The target is a sulfotransferase family protein from Litoreibacter.

Target sequence: MRRAVQVTSKDHILKVMSLTRFHFVAGLPKSGARYFASLLAQNSRFCVSSDSPAHSVFCHLTEAWAQQDGPLSFVDASTRTALLRASMDAVHHGRAMDSVVFDNNPEWLPHMASLAELFPLSRFILLVRDPARIAAEMAQETGGAQTPAALMSDHGVIGKPVGCIQAALTSKAAERLLLIDYDRLLSDPERVMNAMYSFLGDVVFTHDFRALPPAAPRAQRMPMGLARRVAAIGDGTRRRIQKNDLPIWRRSSGSAATMLLPEAG

Starting nanobody, numbered sequentially along its chain: EVQLQESGGGLVQAGGSLRLSCAASGRTISAYGMGWFRQAPGKEREFVAEIGPFISRTYYADSVKGRFTISRDNAKNTVYLQMNSLKPEDTAVYYCAAKRSLFSLFAYWGQGTQVTVSS

Co-folded model of the target and the binder:
Amino acid sequence: MRRAVQVTSKDHILKVMSLTRFHFVAGLPKSGARYFASLLAQNSRFCVSSDSPAHSVFCHLTEAWAQQDGPLSFVDASTRTALLRASMDAVHHGRAMDSVVFDNNPEWLPHMASLAELFPLSRFILLVRDPARIAAEMAQETGGAQTPAALMSDHGVIGKPVGCIQAALTSKAAERLLLIDYDRLLSDPERVMNAMYSFLGDVVFTHDFRALPPAAPRAQRMPMGLARRVAAIGDGTRRRIQKNDLPIWRRSSGSAATMLLPEAG
Amino acid sequence: EVQLQESGGGLVQAGGSLRLSCAASGRTISAYGMGWFRQAPGKEREFVAEIGPFISRTYYADSVKGRFTISRDNAKNTVYLQMNSLKPEDTAVYYCAAKRSLFSLFAYWGQGTQVTVSS
Repeated sequence: MRRAVQVTSKDHILKVMSLTRFHFVAGLPKSGARYFASLLAQNSRFCVSSDSPAHSVFCHLTEAWAQQDGPLSFVDASTRTALLRASMDAVHHGRAMDSVVFDNNPEWLPHMASLAELFPLSRFILLVRDPARIAAEMAQETGGAQTPAALMSDHGVIGKPVGCIQAALTSKAAERLLLIDYDRLLSDPERVMNAMYSFLGDVVFTHDFRALPPAAPRAQRMPMGLARRVAAIGDGTRRRIQKNDLPIWRRSSGSAATMLLPEAG
Repeated sequence: EVQLQESGGGLVQAGGSLRLSCAASGRTISAYGMGWFRQAPGKEREFVAEIGPFISRTYYADSVKGRFTISRDNAKNTVYLQMNSLKPEDTAVYYCAAKRSLFSLFAYWGQGTQVTVSS
């Protein structure tokens, strides 16, 4: 009886791995990544994971290689790349064989440049929102436990992911970032989703938008002075995101470069 | 549920050094964001330092950058704050905190340890 060498040939393995598409979903807090993931999940061609171990596996492997004099510190770069690619396939095994995989995890934000090199065909879909609206929603949920300055600082819950997105927009990954304004997704979801399919180069799917989240409650706005300070901090950040997106939008959508980004102010 | 206990506080002269420890129990902290906060009498609690899950990234308040170093030892389930070049304005109760991810809010807190810097 012949062994299955033909089944496990190098060409067959590479062909199978090249057919699996991995895309990443992340974004700012309170900016609709979970709702967006639920829209994607309506398409039976998509496998959407929000609780996969992919990020944890990625981090454990890279941490093990970074340990000085550790047992894995000598693993060369090509082997590290092969292991990271194989682990992503293994995490999504069985559910990803004939489908496009979306891994939804904000913890991917610091790694987008590395992931872009690791997965040249992958795209990054980033949900964003006006930082003032994010801060208002967080103040409601925490009773004002953190100041707007703290939230928007380089170490803050809003400022940290903004910094990661800014870094990615100036990296080699920039061409493969799609920034979706959550408020625009809520107001014009069909147009946003069609643009997303165009960005991915995938067949348009008719989504059901009847289960849209309700509009943000009007009673949960920040106090006037607090909202003014958050808006001042966030305006510079929002403008930098929009400015750095223009080359991406022009390449992805031609003259419609600002179609998915929030209007200034 | 993760539980946090600080230790290593005390009295130190200005310019001196001190190392705080935060022992965690109940859960392993490798997947948690860990941080240090401080609260001086009559002031609001303020951020000091944070180390992300899997020890990949650190963040510091401007007032402590270059003087304080956060680190973790996942095998000992412990987070450290090395405080150098201490100043009287560093006097506070220092709290260890944990959160489920790099970008979430801190949800788990220790009881605090007093640090006093004399001139």

Every structure and binding effect described here is predicted by computation, not measured.

What happens when the nanobody takes p.Glu50Gln in CDR2 and p.Leu105Phe in CDR3? Glu50 forms a salt bridge with target Lys160, while Leu105 rests against target Gln146 and Val157. Predicted binding is greatly reduced, and the starting design remains the current lead. No reliable pose emerges. Glutamine lacks the charge that pairs with lysine, a plausible cause, though the bulkier Phe105 may contribute.

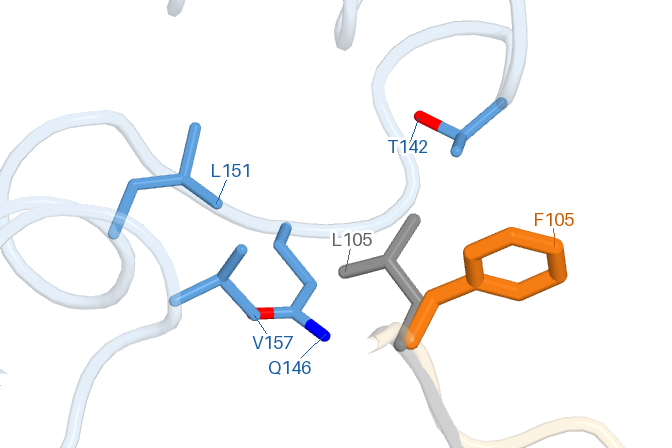
Replacement p.Leu105Phe is laid onto the earlier pose near target Gln146 and Val157, with the old side chain gray, the new one orange and target residues blue. Each close-up shows one of several predicted models, with close polar atoms joined by dashes; the text follows the consensus of the predictions, so the two can differ.

How does CDR2 respond to p.Phe54Asn with p.Ile55Leu? Phe54 lies against target Ser56, Cys59 and His60, and Ile55 against target Glu63. The variant ranks far lower and is dropped. Its placement is uncertain, but a small polar amide probably cannot cover the helical surface as the ring does.

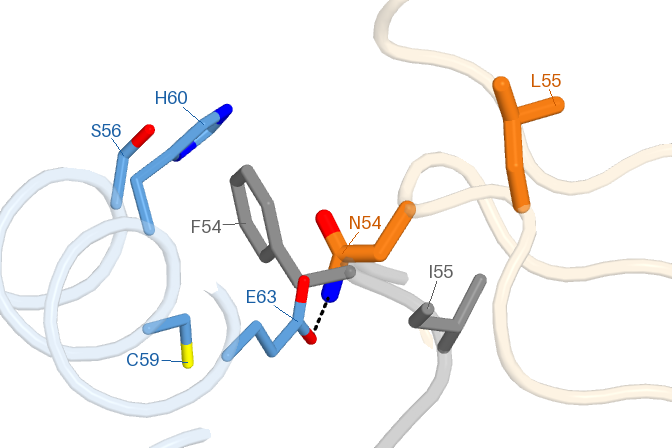
Replacements p.Phe54Asn and p.Ile55Leu are shown with target Ser56, Cys59, His60 and Glu63.

What about p.Tyr59Trp in CDR2 with p.Ser101Leu in CDR3? Tyr59 contacts target His155 and Lys160, and Ser101 touches and hydrogen-bonds to target Glu107. Predicted binding is improved, and this becomes the current lead. Trp59 keeps the same partners, while Leu101 leans on Glu107 without the hydrogen bond. Larger nonpolar side chains may bury more surface, including the carbon stems of lysine and glutamate, but neither replacement can be credited separately.

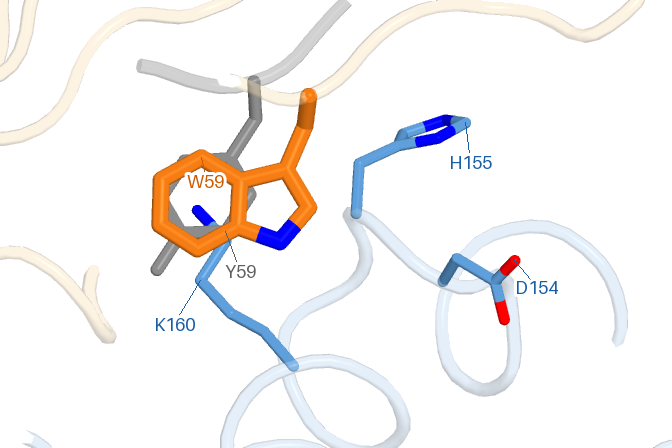
Replacement p.Tyr59Trp is shown with target Asp154, His155 and Lys160.

What does p.Leu101Ile do, given that Leu101 sits against target Glu107? It is predicted to be harmful, so leucine stays. Ile101 only grazes Glu107, and nearby binder Phe103 loses both its packing and its backbone hydrogen bond with that residue. Isoleucine branches closer to the backbone, which may shift this stretch of CDR3.

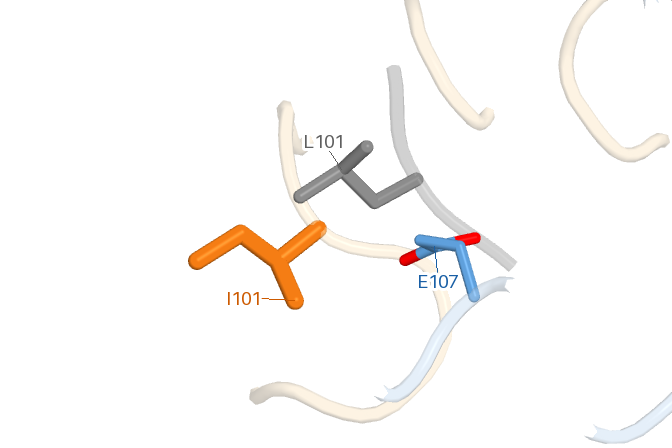
Replacement p.Leu101Ile is shown beside target Glu107.

How do p.Glu50Trp and p.Phe54Asp fare? In the current lead, Glu50 pairs with target Lys160, and Phe54 covers target Cys59, His60 and Glu63. The combination is predicted to be strongly deleterious and is discarded. No dependable pose is found. Either change could be responsible, since tryptophan cannot form the salt bridge and aspartate would bring a negative charge close to Glu63.

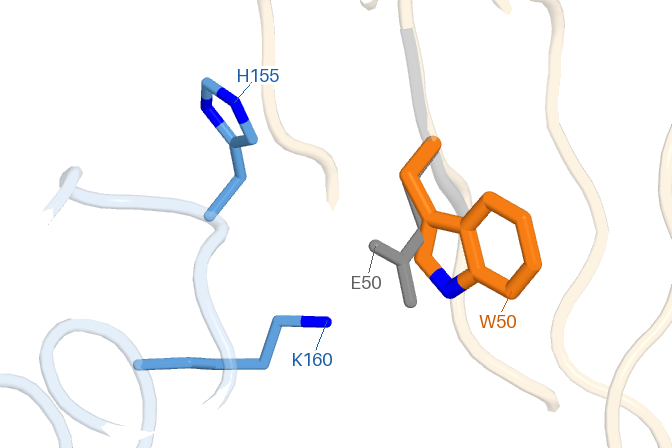
Replacement p.Glu50Trp is overlaid on the earlier pose near target His155 and Lys160.

What follows from p.Ile55Thr and p.Arg57Leu in CDR2? By now Ile55 has no stable target contact, and Arg57 only brushes target Gly163. The variant ranks higher and takes over as the current lead. Thr55 lightly touches target His111, and Leu57 lightly touches target Pro110. Such faint contacts do not explain the gain.

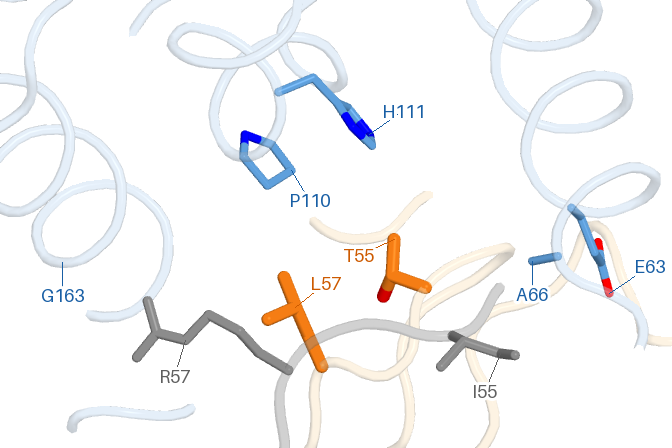
Replacements p.Ile55Thr and p.Arg57Leu are shown with target Glu63, Pro110, His111 and Gly163.

What if p.Phe54Asn is paired with p.Leu102Arg in CDR3? Phe54 contacts target Cys59 and His60, while Leu102 lies along target Lys160 and makes a backbone hydrogen bond to target Glu107. Predicted binding is sharply reduced, and the current lead stands. The model cannot place the variant with confidence. Besides the loss of the ring at 54, arginine near Lys160 may introduce charge repulsion.

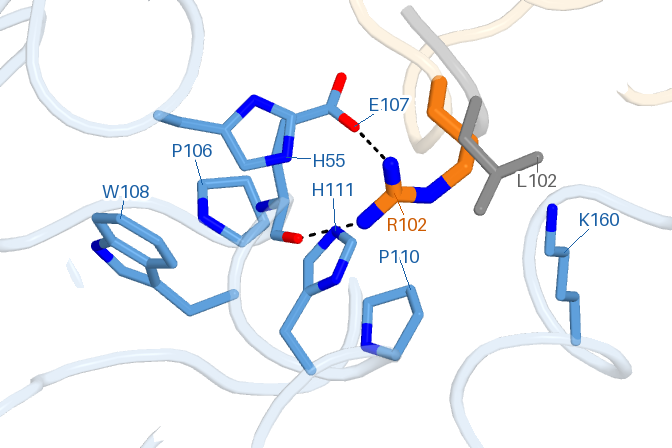
Replacement p.Leu102Arg is shown with target residues including Glu107, Pro110 and Lys160.

How does CDR3 take p.Leu102Lys with p.Phe103Arg? Leu102 rests on target Lys160, and Phe103 nestles among target Pro106, Glu107, Leu109, Pro110, Lys160, Pro161 and Cys164. The backbones of both hydrogen-bond to Glu107. This trial ranks far lower and is set aside, with no trustworthy pose. Despite the acidic Glu107, the patch is largely nonpolar, and burying charges there is probably costly.

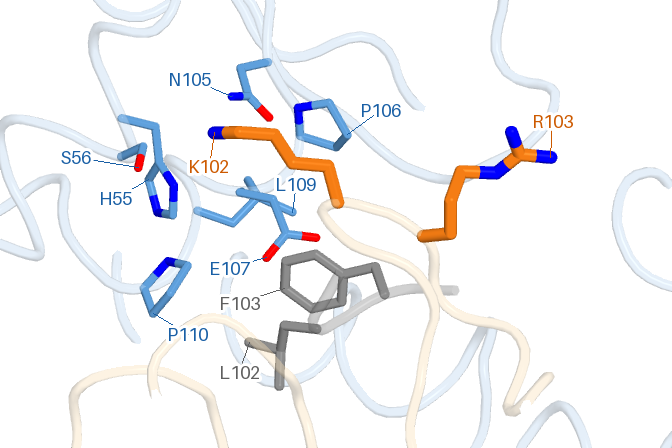
Replacements p.Leu102Lys and p.Phe103Arg are laid onto the earlier pose near target Pro106, Glu107, Leu109 and Pro110.

What comes of p.Phe54Val with p.Phe103Lys? Phe54 meets target Cys59 and His60, and Phe103 occupies the proline-rich patch around target Leu109. The pair is predicted to be very harmful and is not kept. The binding geometry is unresolved. Valine is nonpolar but may be too short, and lysine offers a charge where a flat ring sat.

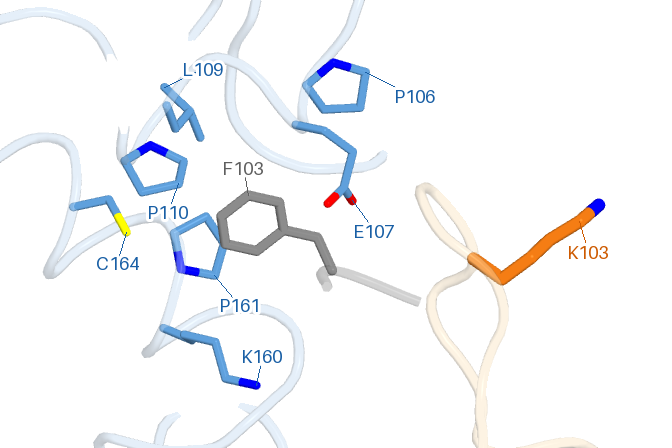
Replacement p.Phe103Lys is overlaid on the earlier pose among target Pro106, Leu109, Pro110, Pro161 and Cys164.

What is the effect of p.Pro53Tyr in CDR2 with p.Phe103Gln? Pro53 makes no lasting target contact, whereas Phe103 sits among the target's Pro106, Leu109, Pro110 and Pro161. Predicted binding is much reduced, leaving the current lead in place. No convincing pose appears. Even an uncharged polar side chain may suit the patch poorly, although removing proline could also reshape CDR2.

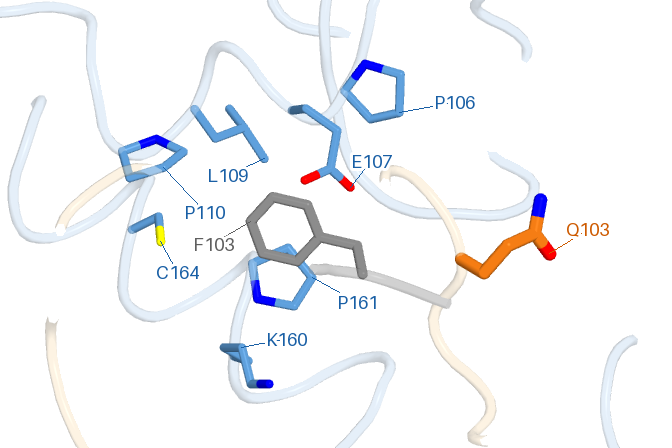
Replacement p.Phe103Gln is laid onto the earlier pose among target Pro106, Leu109, Pro110, Pro161 and Cys164.

What happens with p.Leu101Ile and p.Leu102Ile together? Leu101 contacts target Glu107, and Leu102 contacts target Lys160 while its backbone bonds to Glu107. The variant ranks far lower, so both leucines remain. Its pose is uncertain. Ile101 was already unfavorable alone, and a further branch near the backbone may distort the loop more, even though the chemistry stays nonpolar.

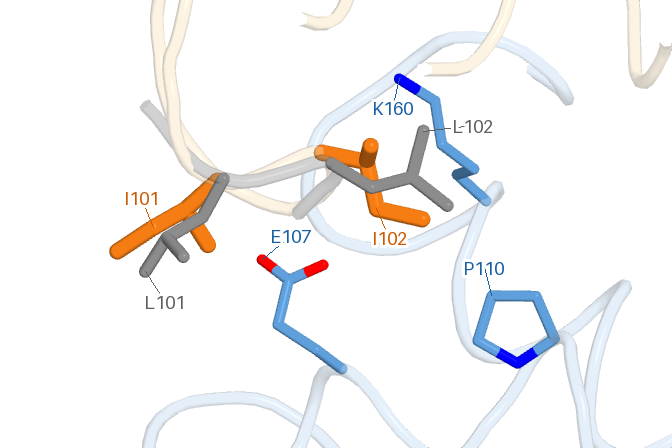
Replacements p.Leu101Ile and p.Leu102Ile are shown with target Glu107, Pro110 and Lys160.

What does p.Leu105Arg do to CDR3, where Leu105 touches target Val157? It is predicted to be beneficial and joins the current lead. Arg105 itself holds no steady contact with the target. Elsewhere, binder Ser30 and Phe54 gain packing against target Glu63, and Leu102 gains a backbone hydrogen bond to target Lys160, while Phe103 loses touch with target Pro110 and Cys164. The benefit seems indirect, perhaps through a small resettling of the loops.

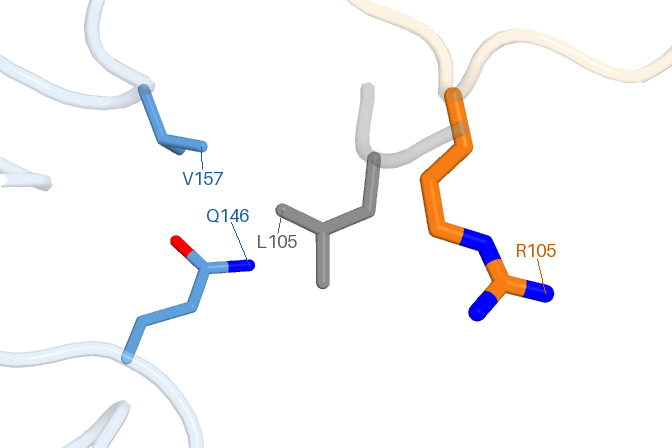
Replacement p.Leu105Arg is shown with target Gln146 and Val157.

How about p.Ser30Asp in CDR1 with p.Phe54Gly? Ser30 touches and hydrogen-bonds to target Glu63, and Phe54 spans target Cys59, His60 and Glu63. The result ranks far lower and is not carried forward. The pose shifts: Asp30 still touches Glu63 but loses the hydrogen bond, and Gly54 bonds to Glu63 through its backbone. Binder Ala31 now reaches target Cys59, and Leu57 and Phe103 settle against target Pro110. These contacts apparently cannot offset the missing ring, the adjacent acids, or both.

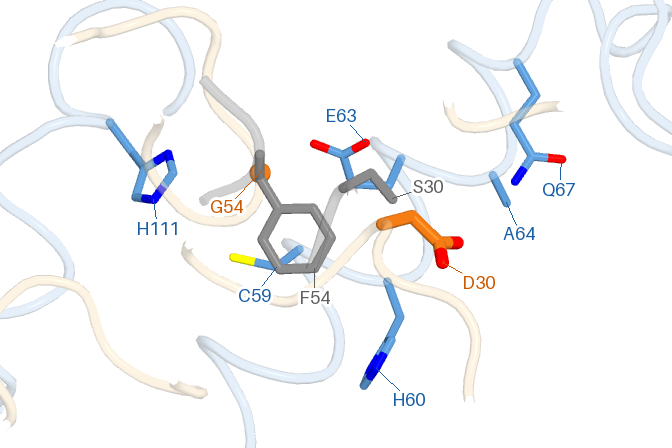
Replacements p.Ser30Asp and p.Phe54Gly are shown with target residues including Cys59, His60 and Glu63.

Where do p.Phe54Leu and p.Phe103Tyr leave the design? Phe54 lies on target Cys59, His60 and Glu63, and Phe103 on target Pro106, Glu107, Leu109, Lys160 and Pro161. Though chemically conservative, the pair is predicted to be strongly deleterious, and the current lead is retained. No pose is well supported. Leucine lacks a flat face, and tyrosine's hydroxyl may not fit the nonpolar patch, but their effects cannot be separated.

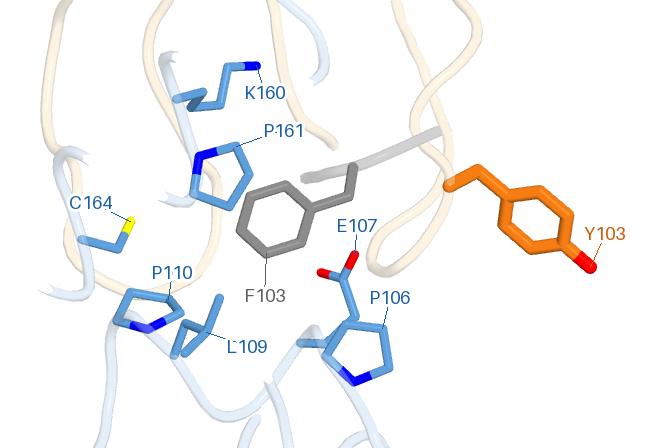
Replacement p.Phe103Tyr is overlaid on the earlier pose among target Pro106, Glu107, Leu109, Lys160 and Pro161.

What does p.Glu50Tyr do on its own, at the salt bridge between Glu50 and target Lys160? Predicted binding is greatly reduced, and glutamate stays. The variant has no reliable pose. Tyrosine adds bulk, but the feature it shares with the glutamine and tryptophan tried here is the missing negative charge, which suggests that the salt bridge matters.

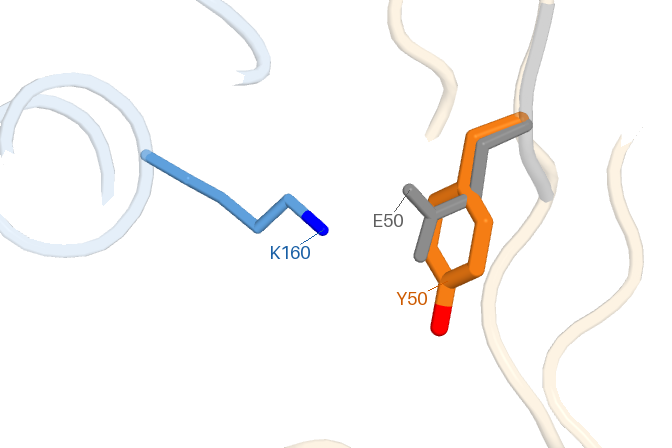
Replacement p.Glu50Tyr is laid onto the earlier pose beside target Lys160.

The best design overall carries p.Ile55Thr, p.Arg57Leu, p.Tyr59Trp, p.Ser101Leu and p.Leu105Arg. It ranks far higher than the starting nanobody, and its interface is predicted with confidence.

Final sequence: EVQLQESGGGLVQAGGSLRLSCAASGRTISAYGMGWFRQAPGKEREFVAEIGPFTSLTWYADSVKGRFTISRDNAKNTVYLQMNSLKPEDTAVYYCAAKRLLFSRFAYWGQGTQVTVSS

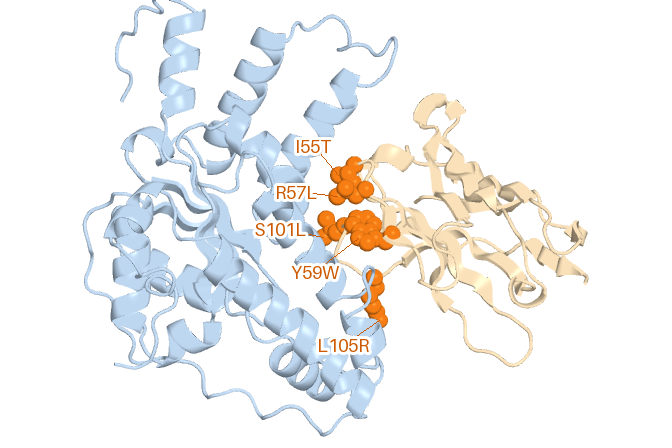
The whole final complex is shown with the target pale blue, the binder pale orange and side chains that differ from the start as orange spheres.

So what does this target want from a binder? The predictions favor an acidic side chain at binder position 50 to pair with target Lys160, with Trp59 and Leu102 packed against the same lysine. They favor phenylalanine at 103 for the patch around target Pro106, Leu109 and Pro161, and at 54 for target Cys59, His60 and Glu63. Every variant lacking either ring ranks far lower, although each also carries another replacement. Leucines at 101 and 102 suit the stretch where the CDR3 backbone hydrogen-bonds to target Glu107 and Lys160.

In support, binder Ser30 hydrogen-bonds to target Glu63, and framework Phe47 joins Trp59 against target His155. Framework Lys65 forms a salt bridge with target Asp154. Binder Asp62 and Lys99 sit near like charges, target Asp154 and Lys160 respectively, and remain untested. Positions 55, 57 and 105 make little direct contact in the final design and have room for change. The predictions argue against removing the charge at 50, branching near the backbone at 101, placing charged or polar side chains at 102 or 103, shrinking the side chain at 54, and bringing acids close to target Glu63.